The target is an alpha-amylase domain-containing protein from Halobacteriales.

Target sequence: RNLAGGETYWRHADSDLGVYERYNNLLVGINNGGSSRTQSVYTSWTNTTLHDYSGTAGDVTTDGSGWVDITVPSEGWVFYAPN

Starting minibinder: MSRLDRLFEALVAAFGDLSDERRRALRRMMELMAEGDPDDLINFALFKAHKRSRPMRQAIYSALAELLGYRSAAELVELVRQSDTPVGAILRRQ

Predicted starting complex, target first:
């Protein structure tokens, strides 16, 4: 069933900002708000540089515990994957 | 018009003032999601839709249901509404 997403982890969700990880493949952020948002999120990657394939943000690097700050532009998205 | 075209145009309308560069990036991302696991399209599109007007939400739901082979927008919405996801929780509150 398409909705039984066992590989999707919603790392953050509020009314404006959603961030989900496709386990070990993608980290996607969607911002419905009128302001750019920077959000700390847990990921499955440690000490790993992620590249934004949407072309709106620079690379980010997860720490040794798997945390990273991502910035999602107002009314926009980011589409991160490891290099 | 391909089935992805309808969802793409509905999302472009939902995002509003997208540059040509951002439109192309959105289209490429949607193609990658459709070739991979279409549940990415459900998550992305429904999260974008939930704060949009009712006509815009219905356009997105309808295009998504057609793309993914559901019988109707209502069938898709009900399945997501029952899911254990943030977009499901949003739909349950509406």
């Amino acid at each position: 069933r398409n909705l039984a997403g066992g590989e999707t982890y919603w790392r953050h969700a509020d009314s404006d900002l959603g961030v989900y990880e496709r386990y070990n493949n993608l980290l996607v952020g969607i911002n419905n708000g009128g302001s750019s948002r920077t959000q700390s999120v847990y990921t499955s990657w440690t000490n790993t540089t992620l590249h934004d394939y949407s072309g709106t943000a620079g690379d980010v690097t997860t720490d040794g515990s798997g945390w990273v700050d991502i910035t999602v532009p107002s009314e926009g998205w980011v589409f991160y994957a490891p290099n | 018009m391909s089935r992805l075209d309808r969802l793409f145009e509905a999302l472009v309308a939902a995002f509003g003032d997208l540059s040509d560069e951002r439109r192309r990036a959105l289209r490429r991302m949607m193609e990658l999601m459709a070739e991979g696991d279409p549940d990415d399209l459900i998550n992305f599109a429904l999260f974008k839709a939930h704060k949009r007007s009712r006509p815009m939400r219905q356009a997105i739901y309808s295009a998504l249901a057609e793309l993914l082979g559901y019988r109707s927008a209502a069938e898709l919405v009900e399945l997501v509404r029952q899911s254990d996801t943030p977009v499901g929780a949003i739909l349950r509150r509406q």

All structures and outcomes were computed, and none has been confirmed by experiment.

## Candidate 1: L26E and N43Q

In the L26E/N43Q variant, predicted recognition of the target was poorer than in the starting design. On binder helix 2, E26 added a hydrogen bond to target W77. On helix 3, Q43 hydrogen-bonded to target W10 and reached T8, but left Y20. Binder K48 also lost its bonds to target N32 and E75, and binder F15 left target W77. These losses may have outweighed the gains, though neither mutation could be blamed individually.

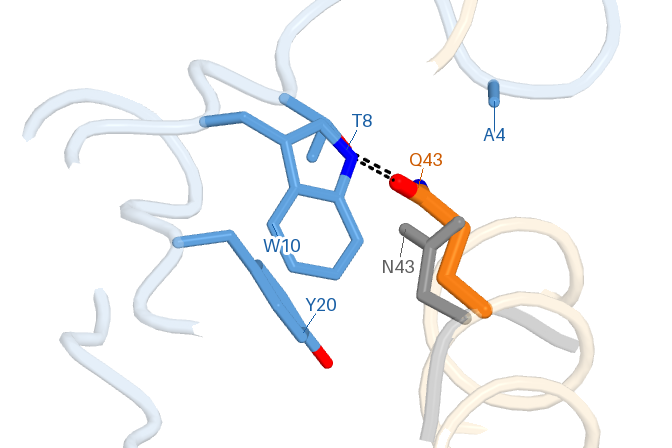
N43Q near target T8, W10 and Y20, with the old side chain gray, the new one orange and target residues blue. In every panel, a dashed line is a polar contact in that particular model; a bond that most other predictions lack is treated as absent in the text.

## Candidate 2: D40P

The predicted outcome of D40P for target engagement was an improvement, making it the running best. Proline gave up a salt bridge to target R22 but kept the backbone hydrogen bond to Y20 and lay against R22 and L26. Binder F44 gained its own backbone bond to target Y20, and binder K48 reached target I30. Proline often suits a helix's first turn, and may have steadied helix 3 against this strand.

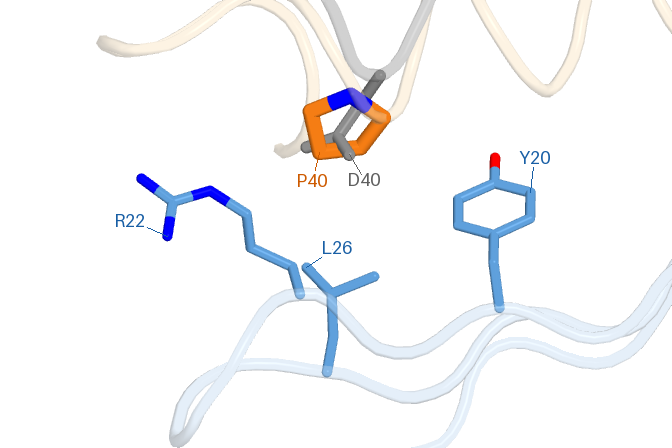
D40P with target Y20, R22 and L26.

## Candidate 3: F15M

The computed binding call for F15M was a loss. On binder helix 1, phenylalanine had touched target E75 and W77, whereas methionine reached only W77. Binder K48 also slipped off target I30. A flexible chain probably filled this space less well than a flat ring.

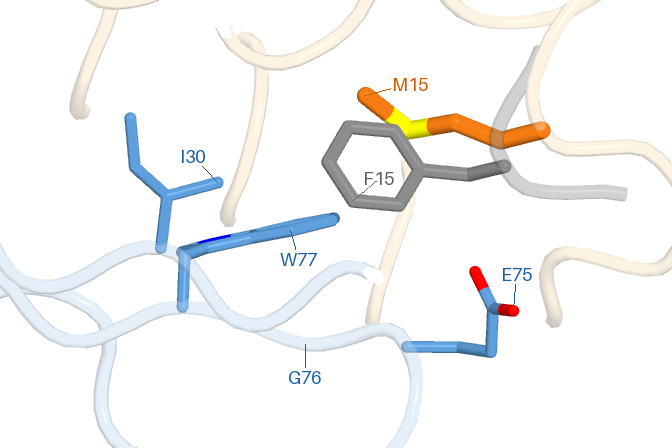
F15M with target E75, G76 and W77.

## Candidate 4: L79Y

The L79Y variant was predicted to bind about as tightly as the running best. The leucine on binder helix 5 had only grazed target L3, and tyrosine made no lasting contact, so there was apparently little to lose.

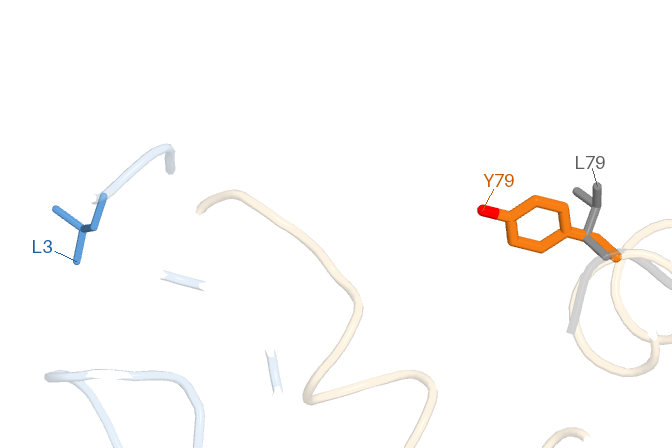
L79Y with target L3.

## Candidate 5: N43R

With N43R, modelled recognition was poorer than in the running best. Arginine kept asparagine's contacts with target W10 and Y20 and extended to T8, but binder V87 came away from W10. The long, charged chain may have crowded its neighbors around that ring.

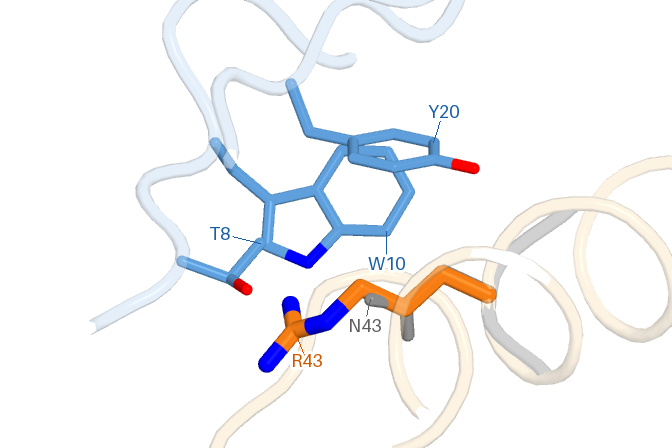
N43R with target T8, W10 and Y20.

## Candidate 6: M29T

The expected outcome of M29T was an improvement, and it joined D40P in the running best. Methionine on binder helix 2 had rested against target W77 and F79. Threonine kept the F79 contact and hydrogen-bonded to W77. Its methyl and hydroxyl groups plausibly suited a spot offering both an aromatic surface and a ring NH.

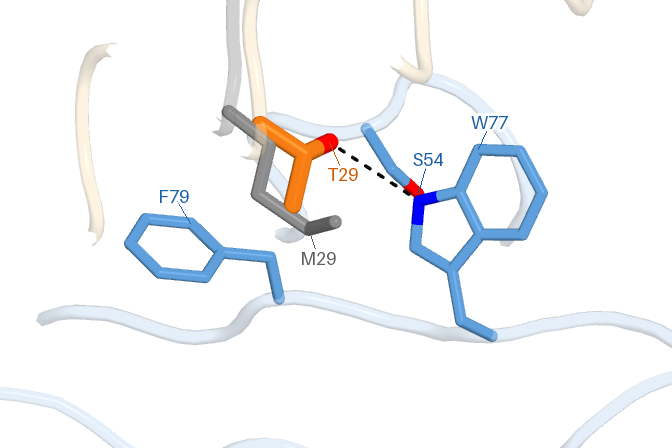
M29T with target W77 and F79.

## Candidate 7: N43A

The predicted binding call for N43A was essentially no change, and asparagine stayed. Alanine still touched target W10 and Y20, suggesting that a small side chain sufficed here and the amide added little.

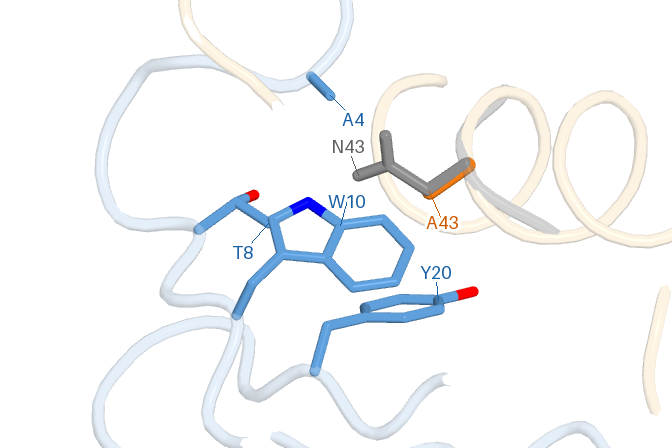
N43A with target W10 and Y20.

## Candidate 8: D39E

In the model, D39E bound about as tightly as the running best. Aspartate on binder helix 3 had only brushed the target. The longer glutamate hydrogen-bonded to target T8 and the G5 backbone and formed a salt bridge with R22, while binder P40 lost touch with that arginine. New polar bonds may barely repay the cost of displacing water.

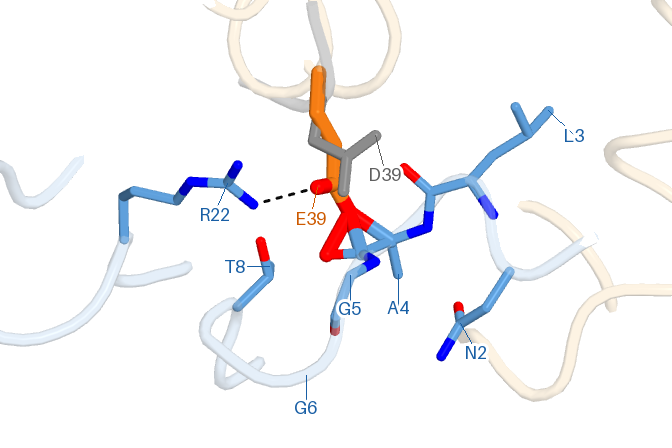
D39E with target G5, T8 and R22.

## Candidate 9: P40Y

In the P40Y variant, computed recognition was poorer than in the running best. Tyrosine preserved proline's contacts, leaned on target Y20 and added a hydrogen bond to the target's R22 backbone. The contacts did not explain the decline, but it fitted the idea that proline helped by shaping the helix.

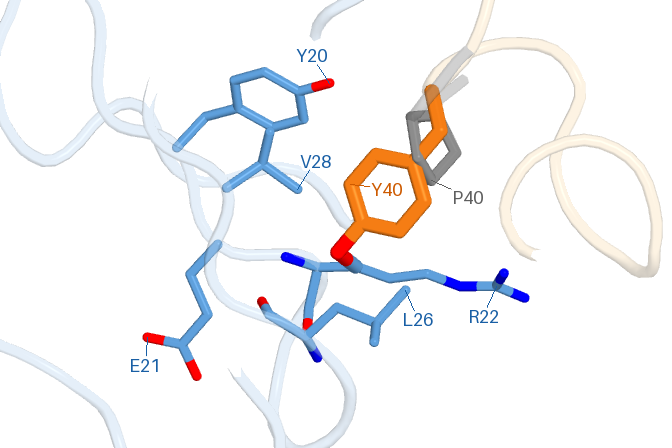
P40Y with target Y20, R22 and L26.

## Candidate 10: L32W

The modelled outcome of L32W was little change, so leucine stayed. On binder helix 2, tryptophan extended leucine's contact with target F79 to Y53 and A81, while binder P40 lost target L26. There seemed to be room for bulk, but no net reward.

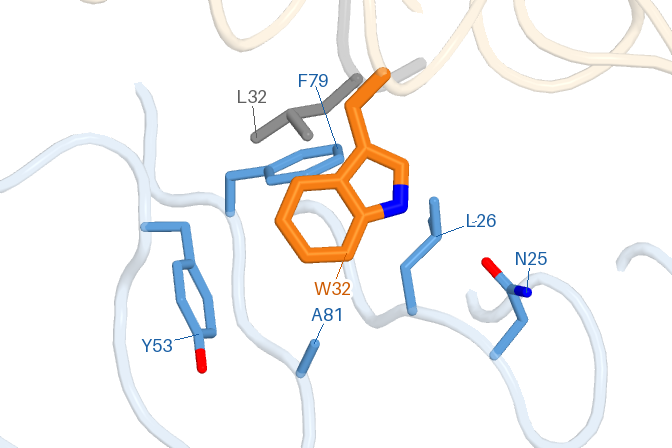
L32W with target Y53, F79 and A81.

## Candidate 11: F44W and F47Y

The predicted binding call for F44W with F47Y, both on binder helix 3, was a large loss. W44 still touched target I30 and W77 but lost V28 and the backbone bond to Y20. Y47 retained phenylalanine's contacts and added hydrogen bonds to the target backbone at D14, L17 and G18. The larger W44 may have pried the helix away, although a poorly accommodated Y47 hydroxyl could not be excluded.

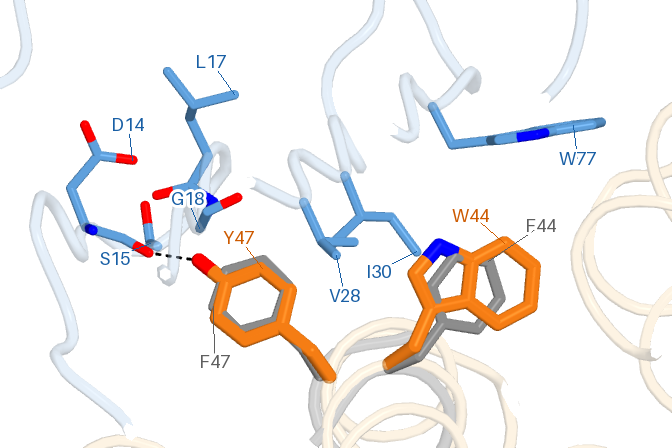
F44W and F47Y with target D14, L17, G18, V28, I30 and W77.

## Candidate 12: F15Y and D84E

The F15Y/D84E variant was expected to bind less tightly than the running best. Binder Y15 kept target E75 and W77 but lost G76, and binder K48 lost its hold on target I30 and N32. Binder loop position 84 had no stable target contact with either acid, which made F15Y the likelier cause.

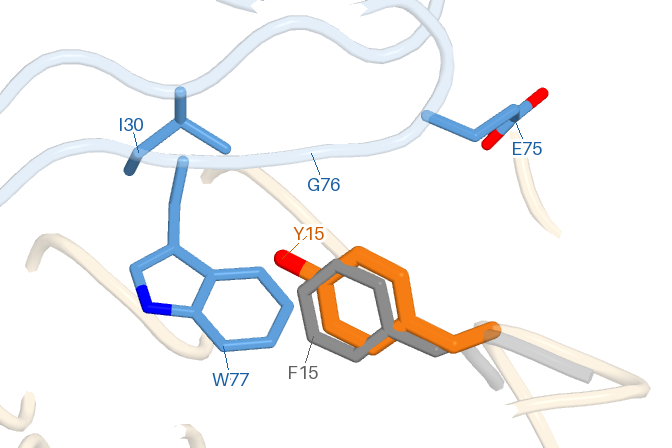
F15Y with target I30, E75, G76 and W77.

## Candidate 13: L26D and L32R

With L26D and L32R, predicted recognition was far poorer than in the running best. Binder D26 hydrogen-bonded to target W77, while binder R32 abandoned target F79 for contacts with R22, N25 and L26. Binder K48 lost its salt bridge to target E75. Replacing two leucines with charged residues probably spoiled the nonpolar cover over the target's aromatic rings, though their separate effects were unknown.

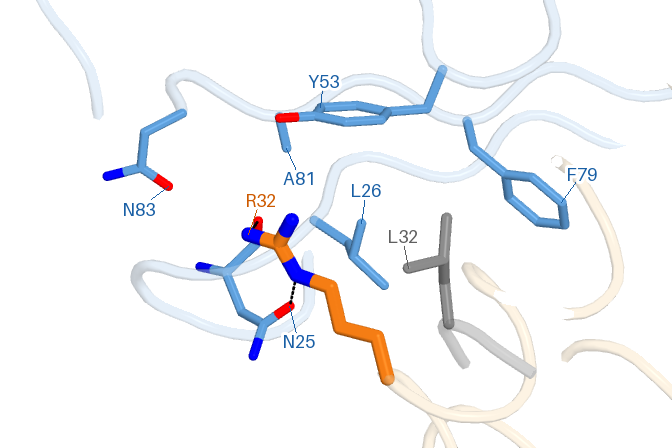
L32R with target N25, L26 and F79.

## Candidate 14: R22H and L79A

The computed outcome of R22H with L79A was no appreciable change. The binder's R22, on helix 2, had lain against target W77, which histidine only skimmed. Binder A79 touched target L3, where leucine had made no consistent contact. Both positions appeared peripheral, although opposing effects could have cancelled.

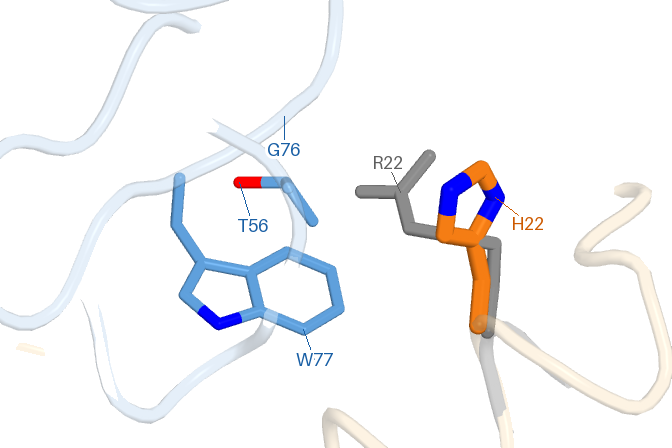
R22H with target T56 and W77.

## Candidate 15: F15Y

The modelled binding call for F15Y alone was a loss. As in candidate 12, tyrosine lost target G76, and binder K48 let go of target I30 and N32. The damage therefore did not require D84E. The extra hydroxyl may have disturbed the fit around the lysine.

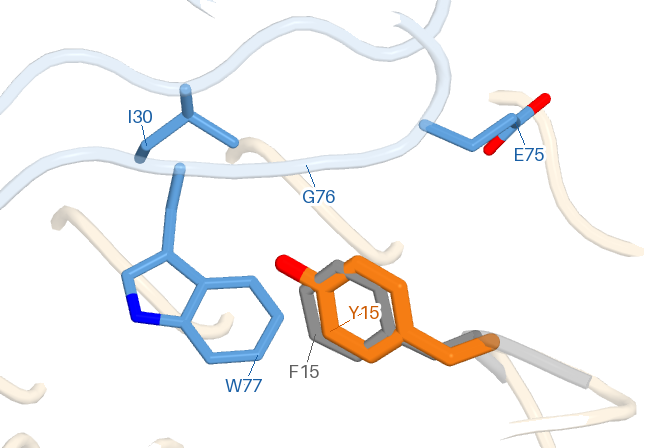
F15Y with target I30, E75, G76 and W77.

## Candidate 16: L26I and K48R

The L26I/K48R variant was predicted to bind far less tightly than the running best. Binder I26 touched target W77 as leucine had. On helix 3, R48 kept lysine's bonds to target N32 and E75 but lost I30, and binder H50 left target S15. Arginine's broad tip or isoleucine's branching may have fitted badly, but these modest contact changes did not explain so large a drop.

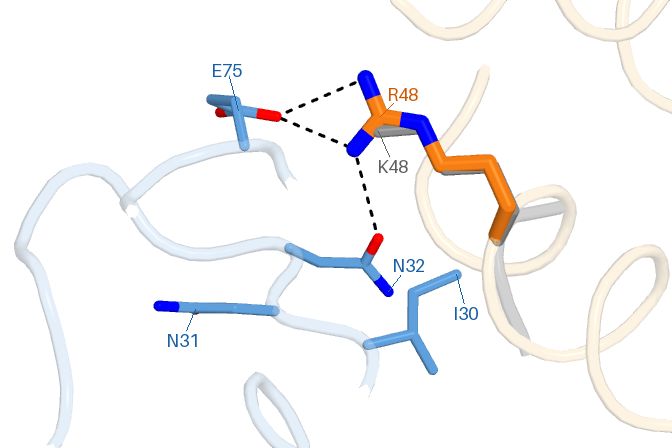
K48R with target I30, N32 and E75.

## Candidate 17: F47W and H50Q

In the F47W/H50Q variant, predicted recognition improved, and both mutations entered the running best. Binder W47 kept phenylalanine's contacts with target W10, D16, L17, G18, I30 and N32, reached A13 and D14, and hydrogen-bonded to the D16 and I30 backbone. Binder Q50 largely released target S15, whose backbone now bonded to binder K51 instead of H50. Fuller packing by tryptophan was a plausible explanation, but neither mutation was tried alone.

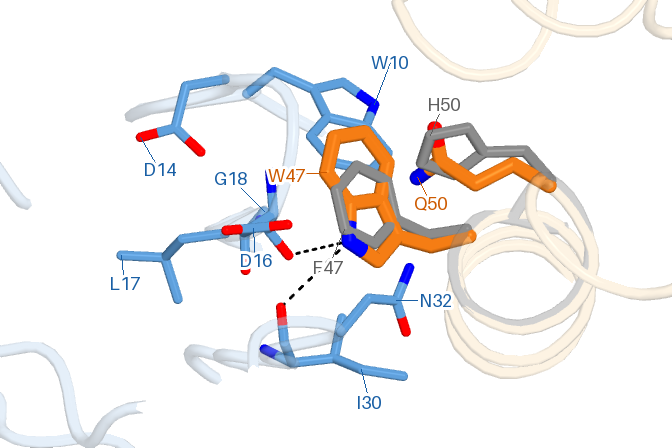
F47W and H50Q with target W10, D14, D16, L17, G18 and I30.

## Candidate 18: D37V and M56L

The expected outcome of D37V with M56L was roughly no change. In the binder loop before helix 3, valine replaced a salt bridge to target R22 with simple packing. Binder position 56, on helix 4, had no sustained target contact before or after. The salt bridge seemed dispensable.

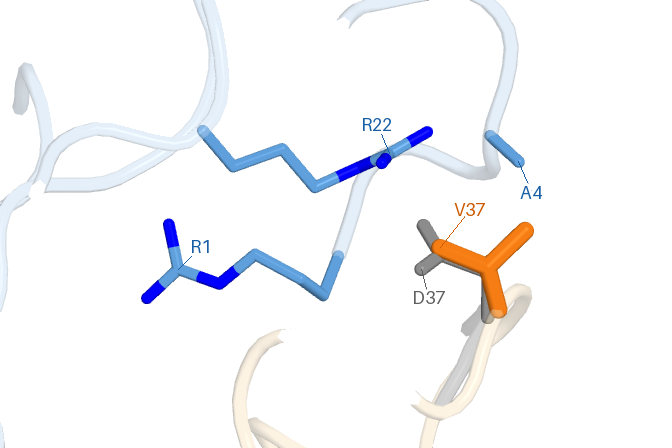
D37V with target R22.

## Candidate 19: W47V

The computed binding call for W47V was a loss. Valine retained target W10, I30 and the backbone bond to N32, but gave up tryptophan's contacts between A13 and G18 and its other hydrogen bonds. It was probably too short to fill the site.

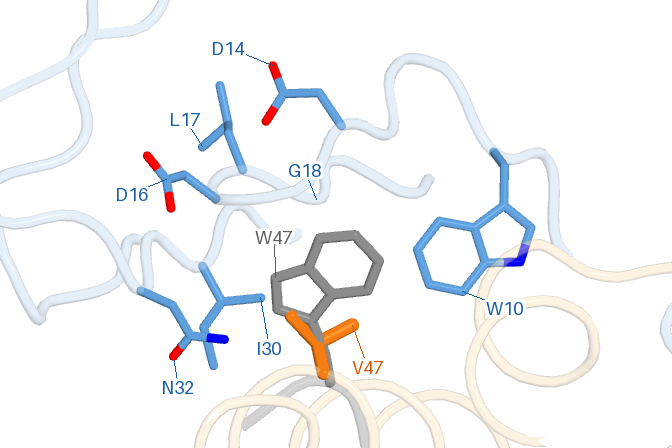
W47V with target W10, D14, D16, L17, G18 and I30.

## What the predictions favor

The best design was candidate 17, carrying M29T, D40P, F47W and H50Q. Its modelled interface was confident, and its predicted binding was far better than that of the starting design.

Final sequence: MSRLDRLFEALVAAFGDLSDERRRALRRTMELMAEGDPDPLINFALWKAQKRSRPMRQAIYSALAELLGYRSAAELVELVRQSDTPVGAILRRQ

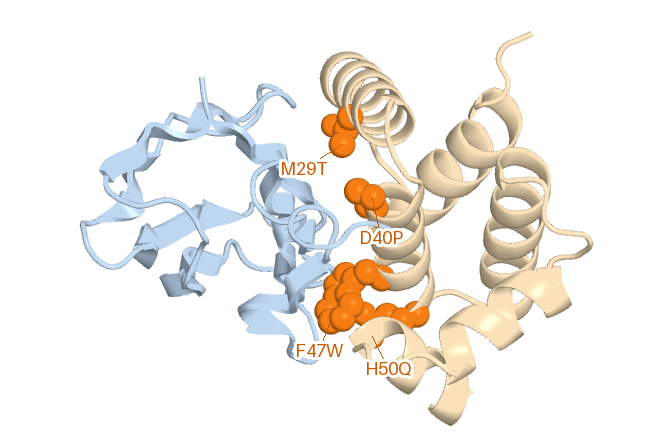
The final complex, with the target pale blue, the binder pale orange and side chains that differ from the start as orange spheres.

The predictions favored a binder whose helix 3 carried the center of the interface. They preferred proline at binder position 40, beside target Y20, and a large ring at 47, best seen with tryptophan filling the space between target W10 and I30. Binder F44 and K48 were worth keeping, since variants replacing them fared far worse, though always with a second mutation. Binder position 43 did best with a small residue, asparagine or alanine.

Around target W77 and F79, the predictions favored phenylalanine at binder position 15, threonine at 29, leucine at 26 and a nonpolar residue at 32. The things to avoid were methionine or tyrosine at 15, tyrosine at 40, long side chains at 43, valine at 47 and, less certainly, charges at 26 and 32. Salt bridges to target R22 and changes at binder position 79 offered little, and extra hydrogen bonds were no guarantee of better predicted binding.